# Mutating a nanobody against a RimP C-terminal domain-containing protein

The nanobody covers a helix and a neighbouring strand on its target, the ribosome maturation factor RimP C-terminal domain-containing protein of Aneurinibacillus migulanus. All structures and binding outcomes here are computed, not measured.

Target sequence: MGFKKAHMNRMSSVFQSHIGKNVKIKTKDRKIHEGYIEKIDNENVYVAVPRTKKAEKKIKTNGNRFRRRHFTSTVVPLTSIGAFWLD

Starting nanobody: QVQLQESGGGLVQAGGSLRLSCATSTHSSSIRTMAWFRQAPGKEREFVAVLYLGLGYTDYANSVKNRFTISRDNAKNTVYLQMNSLKPEDTAVYYCAALYYYTGYYSRSNFDNWGQGTQVTVSS

Co-folded model of the target and the binder:
């Protein structure tokens, strides 16, 4: 298993067990992505970012469904992630 | 600022066992990643084991897999490295290290907070 693939497997495993939870991600180019873990595939984590504070409240009351009217889906490559927080 | 203090190093015969401890200071609740590294004379400091606090995820360098175990106590103030089936090539200064975030990159350069180290010597 290559260095990048081991990193991707570690990140995928952690994010999969935390779908629907709040995440803050700092990428290696220092960009910040903050929202809720929508889904994971082999290469990316998909972060649902509320469009408004009202949409943020809907996450807390309606479970993990992320309607496009209220959320933007941001694709973050797993290999781009330098640091993350799940609190 | 977290402070880290290793203990439990010493001299042990090959095939023996040793448990290292890494005590953390106050504010240890902000720590997210704890790791052990080691540095043999004349070599670079290398990754040994990692624990994601709060998540329970662990991972190991191939050279120590199935022989070493990283864990923490119930009070969450001390992280351990249980070292079994020790070999002369495990001889090194062992360091604990910490981060205030999770990361999938376990190189020395990603860690900001280090203990002073504890010597482990494995005789043949």
């Amino acid at each position: 298993m290559g260095f990048k693939k081991a990193h991707m497997n570690r990140m995928s495993s952690v994010f999969q067990s935390h779908i629907g939870k709040n995440v803050k991600i700092k990428t290696k180019d220092r960009k910040i992505h903050e929202g809720y873990i929508e889904k994971i595939d082999n290469e990316n984590v998909y972060v649902a970012v509320p469009r408004t504070k009202k949409a943020e409240k809907k996450i807390k009351t309606n479970g993990n469904r992320f309607r496009r009217r209220h959320f933007t889906s941001t694709v973050v490559p797993l290999t781009s992630i330098g640091a993350f927080w799940l609190d | 600022q977290v402070q880290l203090q290793e203990s439990g190093g010493g001299l042990v015969q090959a095939g023996g066992s040793l448990r290292l401890s890494c005590a953390t200071s106050t504010h240890s609740s902000s720590i997210r990643t704890m790791a052990w590294f080691r540095q043999a004379p004349g070599k670079e400091r290398e990754f040994v084991a990692v624990l994601y606090l709060g998540l329970g995820y662990t991972d190991y360098a191939n050279s120590v897999k199935n022989r070493f175990t990283i864990s923490r106590d119930n009070a969450k103030n001390t992280v351990y490295l249980q070292m079994n089936s020790l070999k002369p090539e495990d001889t090194a200064v062992y360091y604990c290290a910490a981060l205030y975030y999770y990361t999938g990159y376990y190189s020395r350069s990603n860690f900001d907070n280090w203990g002073q180290g504890t010597q482990v010597t494995v005789s043949s």

The binder's CDR3 loop follows the target strand from G82 to W85 and reaches the helix at F3, H7 and R10. CDR2 meets target R10, V14 and L86, and CDR1 meets target D87. Each step mutates the template, meaning the best design so far.

## L55Q, Y101F and Y102E

Is binding preserved with L55Q, Y101F and Y102E? No, predicted binding is greatly reduced.

In the template, L55 rests on target L86, Y101 lies against target A83 and W85, and Y102 both packs against target F84 and pairs with its backbone. The variant has no reliable pose. A charge beside that hydrophobic target residue may be costly, but the mutations cannot be judged separately.

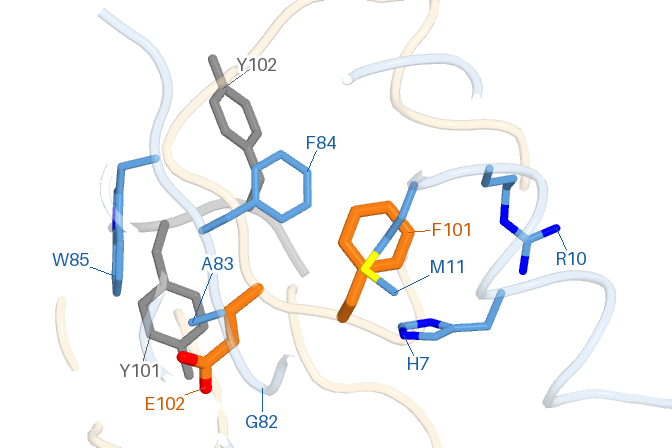
Y102E and Y101F near target A83, F84 and W85, with old side chains gray, new ones orange and target residues blue. Each close-up shows one of several predicted models, with close polar atoms joined by dashes; the text counts only contacts that most of the models share.

## L55I and Y102S

What is the expected outcome of L55I and Y102S relative to the template? Binding is likely much impaired.

The binder can no longer be placed with confidence. Isoleucine keeps position 55 hydrophobic, whereas serine removes the ring that covers target F84, plausibly the greater loss.

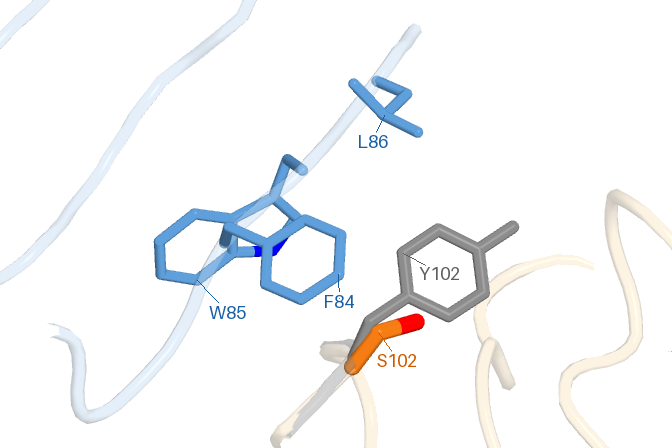
Y102S beside target F84, W85 and L86.

## D59V, Y105N and Y106N

Are D59V, Y105N and Y106N likely to hurt the interaction? Yes, they are predicted to hurt it badly.

Target R10 forms a salt bridge with binder D59 and leans on binder Y106. Binder Y105 touches target F3, H7 and K28, hydrogen-bonding to K28 and the T79 backbone. With the acid and both rings gone, no dependable pose emerges.

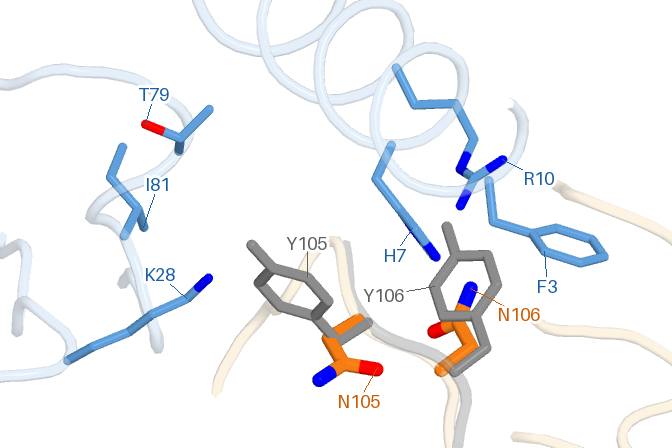
Y105N and Y106N with target F3, H7, R10 and K28.

## Y57H and D59E

Does binding survive Y57H and D59E? Yes, it is essentially preserved in the prediction, and the template stays.

Binder Y57 packs against target R10, while histidine only grazes R10 and V14. Glutamate at 59 keeps the salt bridge and adds packing on R10, and binder Y105 gains a hydrogen bond to target H7. These gains and losses may cancel.

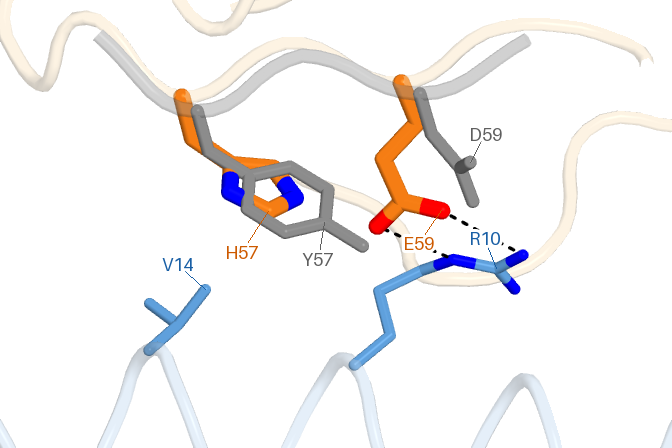
D59E and Y57H beside target R10 and V14.

## R32N

How should R32N compare with the template? Its predicted binding is far weaker.

R32 in CDR1 forms a salt bridge with D87, the target's last residue. Asparagine is shorter and neutral, and the variant finds no convincing pose. This lone mutation suggests that the charge pair helps anchor the template.

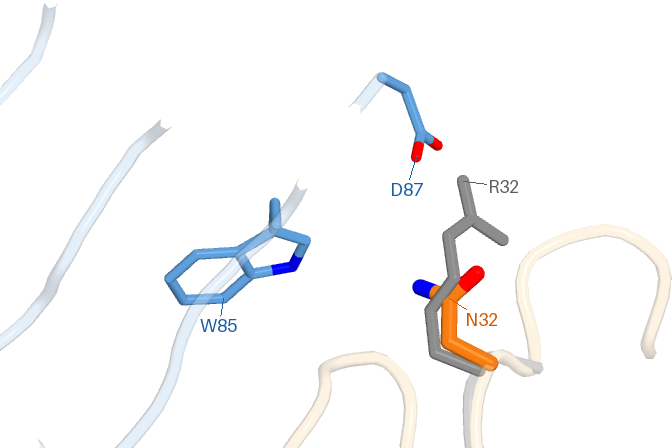
R32N near target W85 and D87.

## D59T, Y102I and Y105L

Would D59T, Y102I and Y105L harm binding? Yes, the expected harm is large.

Threonine cannot reproduce the salt bridge to target R10. Aliphatic side chains replace the ring on target F84 and the tyrosine that hydrogen-bonds to target K28. The resulting pose is uncertain, and no single cause can be picked out.

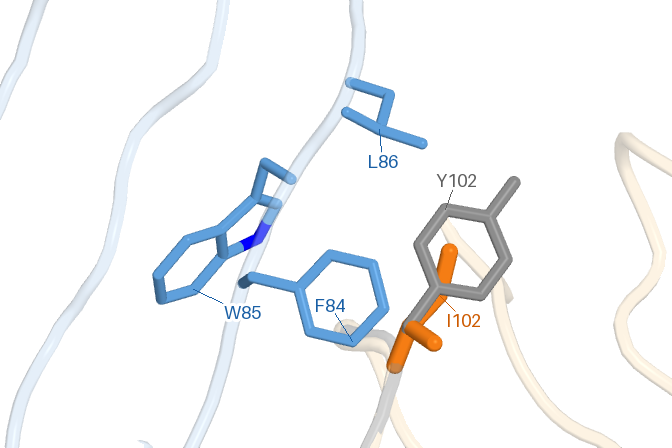
Y102I with target F84, W85 and L86.

## Y100W, Y101M and T103H

Is binding retained with Y100W, Y101M and T103H? No, computed binding drops sharply.

These CDR3 positions line the target strand. Binder Y100 hydrogen-bonds through its backbone to target W85, Y101 covers target A83 and W85, and T103 bonds to the backbone of target G82. Bulkier residues at 100 and 103 may fit poorly, though there is no trustworthy pose to show it.

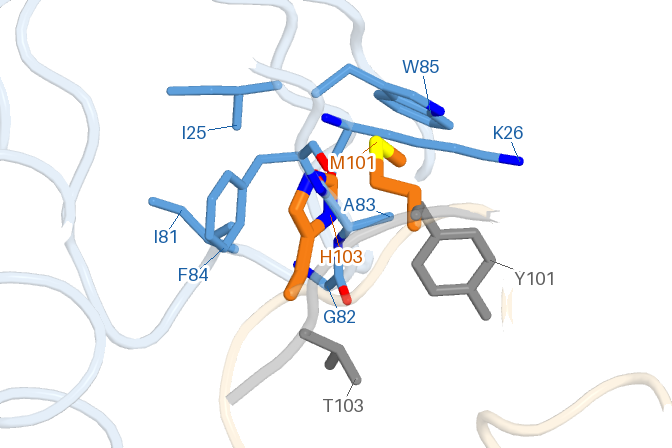
Y101M and T103H along target G82, A83, F84 and W85.

## D59S and Y105I

What outcome is expected from D59S and Y105I? Binding is likely impaired relative to the template.

Serine gives up the salt bridge and hardly reaches target R10. Isoleucine loses the tyrosine's hydrogen bonds and only brushes target H7, K28, I81 and G82. Either mutation could account for the decline.

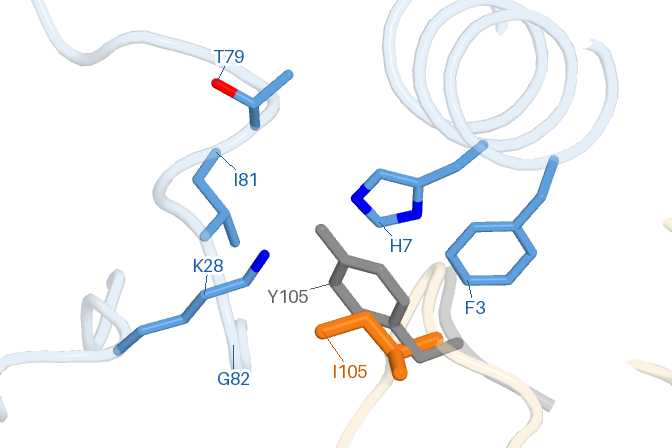
Y105I among target H7, K28, I81 and G82.

## Y52R

Is Y52R likely to hurt the interaction? Yes, severely, according to the prediction.

Y52 in CDR2 sits against V14 on the target helix, and the arginine variant cannot be placed reliably. A positive charge probably suits neither that hydrophobic valine nor the nearby target R10.

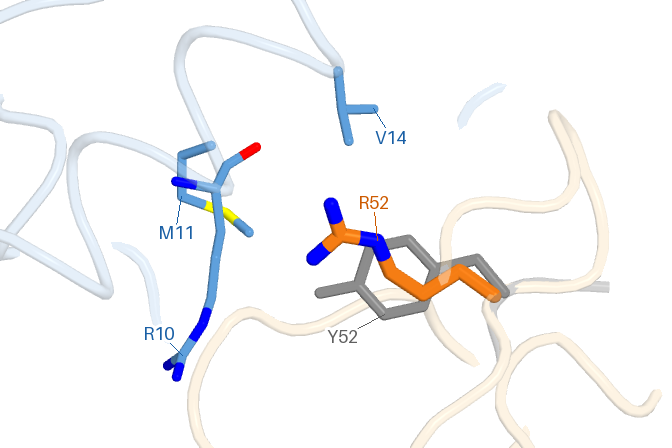
Y52R near target R10, M11 and V14.

## Y105D

Is binding preserved in the Y105D variant? It is predicted to be preserved and improved, so Y105D enters the template.

Aspartate surrenders the tyrosine's packing and its hydrogen bonds to target K28 and T79, keeping only light contact with target F3 and H7. The contacts do not explain the gain. A negative charge may suit the surroundings of target K28 and R10, although it forms no salt bridge in the model.

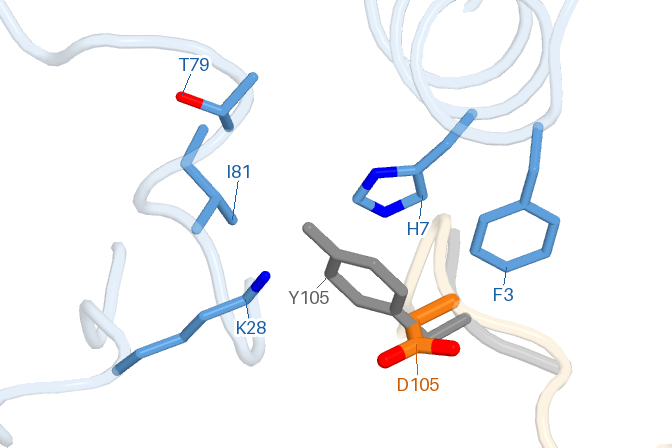
Y105D with target F3, H7, K28 and T79.

## Y57Q, Y102M and N110I

How are Y57Q, Y102M and N110I expected to fare? Binding is likely comparable to the template's, and they are not carried forward.

Position 57 trades packing on target R10 and V14 for a hydrogen bond to target S17. Methionine at 102 keeps the backbone pairing and the packing that tyrosine now makes with target F84 and L86, so a ring there seems dispensable. Binder T103 loses its bond to target G82, while position 110 has no lasting target contact before or after.

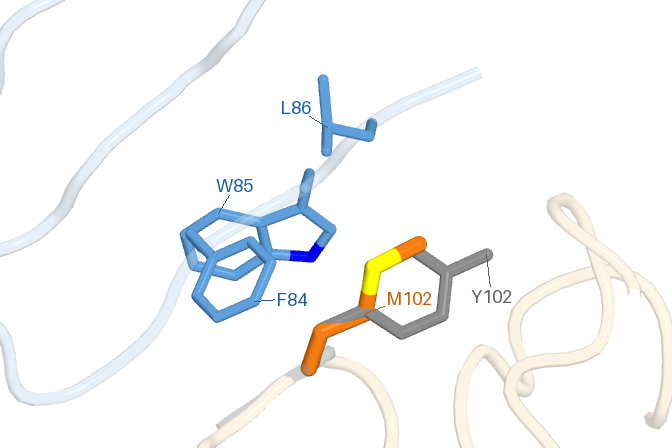
Y102M beside target F84, W85 and L86.

## L55I and Y100D

Will L55I and Y100D weaken the interaction? No, they are predicted to help, and both join the template.

Where L55 rests on target L86, isoleucine packs against target H18. Position 100 keeps its hydrogen bond to target W85, which uses the binder's backbone and needs no ring. Binder Y102 also gains packing on W85. Neither mutation earns sole credit, but L55I's presence here points to Y102S as the likelier problem in their earlier pairing.

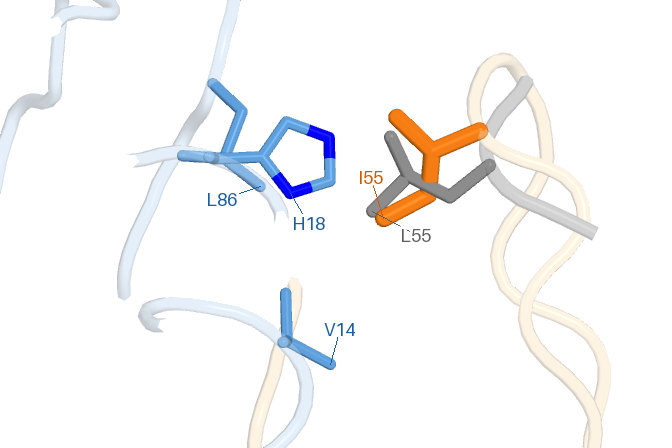
L55I among target V14, H18 and L86.

## Y102L and G104L

Does binding hold up with Y102L and G104L? No, modelled binding is much reduced.

Leucine at 102 retains target F84 and L86 but loses W85. At 104, packing on target R10 and M11 replaces the glycine's backbone hydrogen bond to R10. Binder Y52, D105 and Y106 all lose their packing on the target helix, suggesting that the added side chain pushes the binder away.

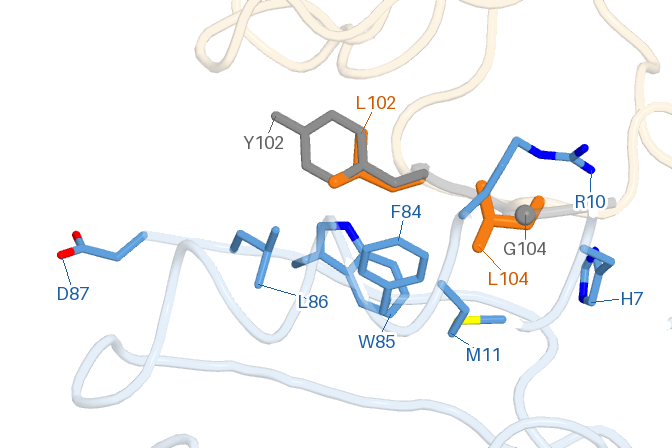
Y102L and G104L with target R10, M11, F84 and W85.

## Y52L, Y57F and D59Y

What is the expected result of Y52L, Y57F and D59Y? Binding is likely improved, and this variant becomes the template.

Leucine at 52 touches target V14 more lightly than tyrosine does. Phenylalanine at 57 keeps V14 and adds target S13, while tyrosine at 59 exchanges the salt bridge for packing on target R10. Aromatic rings often lie favorably against arginine, which may contribute, but the gain belongs to the mutations together.

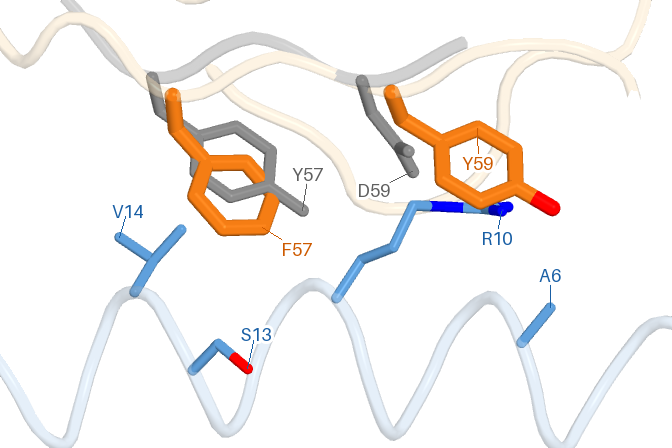
Y57F and D59Y beside target R10, S13 and V14.

## D105L

Is D105L likely to damage the interaction? Yes, a large loss is predicted.

Leucine keeps the aspartate's contact with target H7 and adds target K28, while binder F57 loses target S13. The lost negative charge may matter more than the added packing, consistent with aspartate also outperforming tyrosine here.

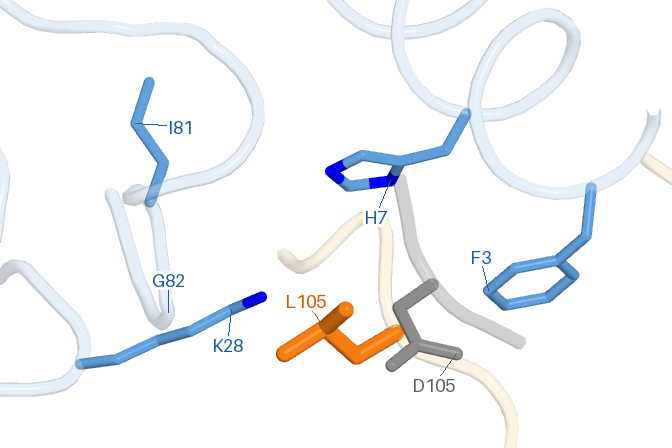
D105L near target F3, H7 and K28.

## F57Y and Y101Q

Is binding maintained with F57Y and Y101Q? No, it is predicted to fall steeply.

Tyrosine at 57 keeps target V14 but shifts from S13 to R10. Glutamine at 101 still meets target A83 and W85, though without an aromatic face. Binder I55 loses target V14, and binder D105 loses target H7. Since earlier templates tolerate Y57, Y101Q is the likelier cause, but it is never tested alone.

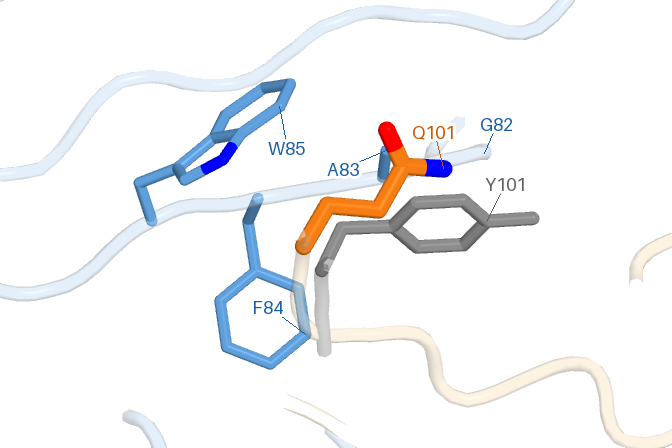
Y101Q with target A83, F84 and W85.

## The resulting design

The best design carries Y52L, L55I, Y57F, D59Y, Y100D and Y105D. Its predicted binding is far better than the starting nanobody's, and its interface is modelled with confidence.

Final sequence: QVQLQESGGGLVQAGGSLRLSCATSTHSSSIRTMAWFRQAPGKEREFVAVLLLGIGFTYYANSVKNRFTISRDNAKNTVYLQMNSLKPEDTAVYYCAALDYYTGDYSRSNFDNWGQGTQVTVSS

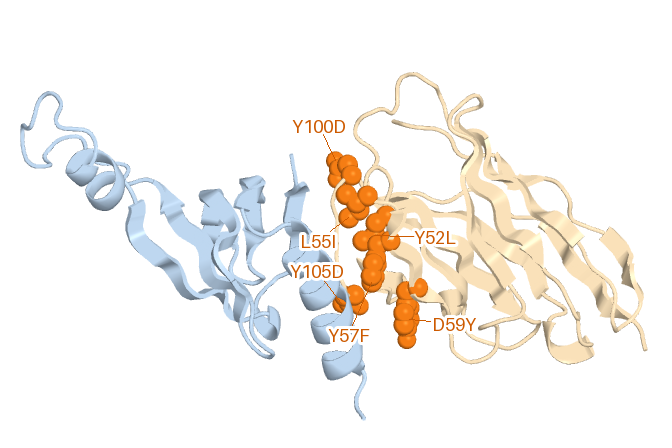
The whole final complex, with the target pale blue, the binder pale orange and side chains that differ from the start as orange spheres.

## What this target wants

Along the target strand, the predictions favor a CDR3 held by hydrogen bonds from positions 100, 102 and 103. Tyrosine at 101 covers target A83 and W85, and position 102 suits a large nonpolar surface against target F84 and L86, from tyrosine or perhaps methionine. Position 100 binds through its backbone and accepts aspartate.

On the target helix, they favor hydrophobic binder residues I55 and F57 around target V14, with binder Y59 and Y106 against target R10. Glycine appears to suit 104, and aspartate at 105 is the only improvement traced to a single mutation.

The predictions argue most directly against arginine at 52, leucine at 105 and trading binder R32 for asparagine, even though R32's salt bridge is not among the final contacts. Combined mutations also caution, less firmly, against small polar or charged residues at 102, losing the ring at 101 and adding bulk at 104.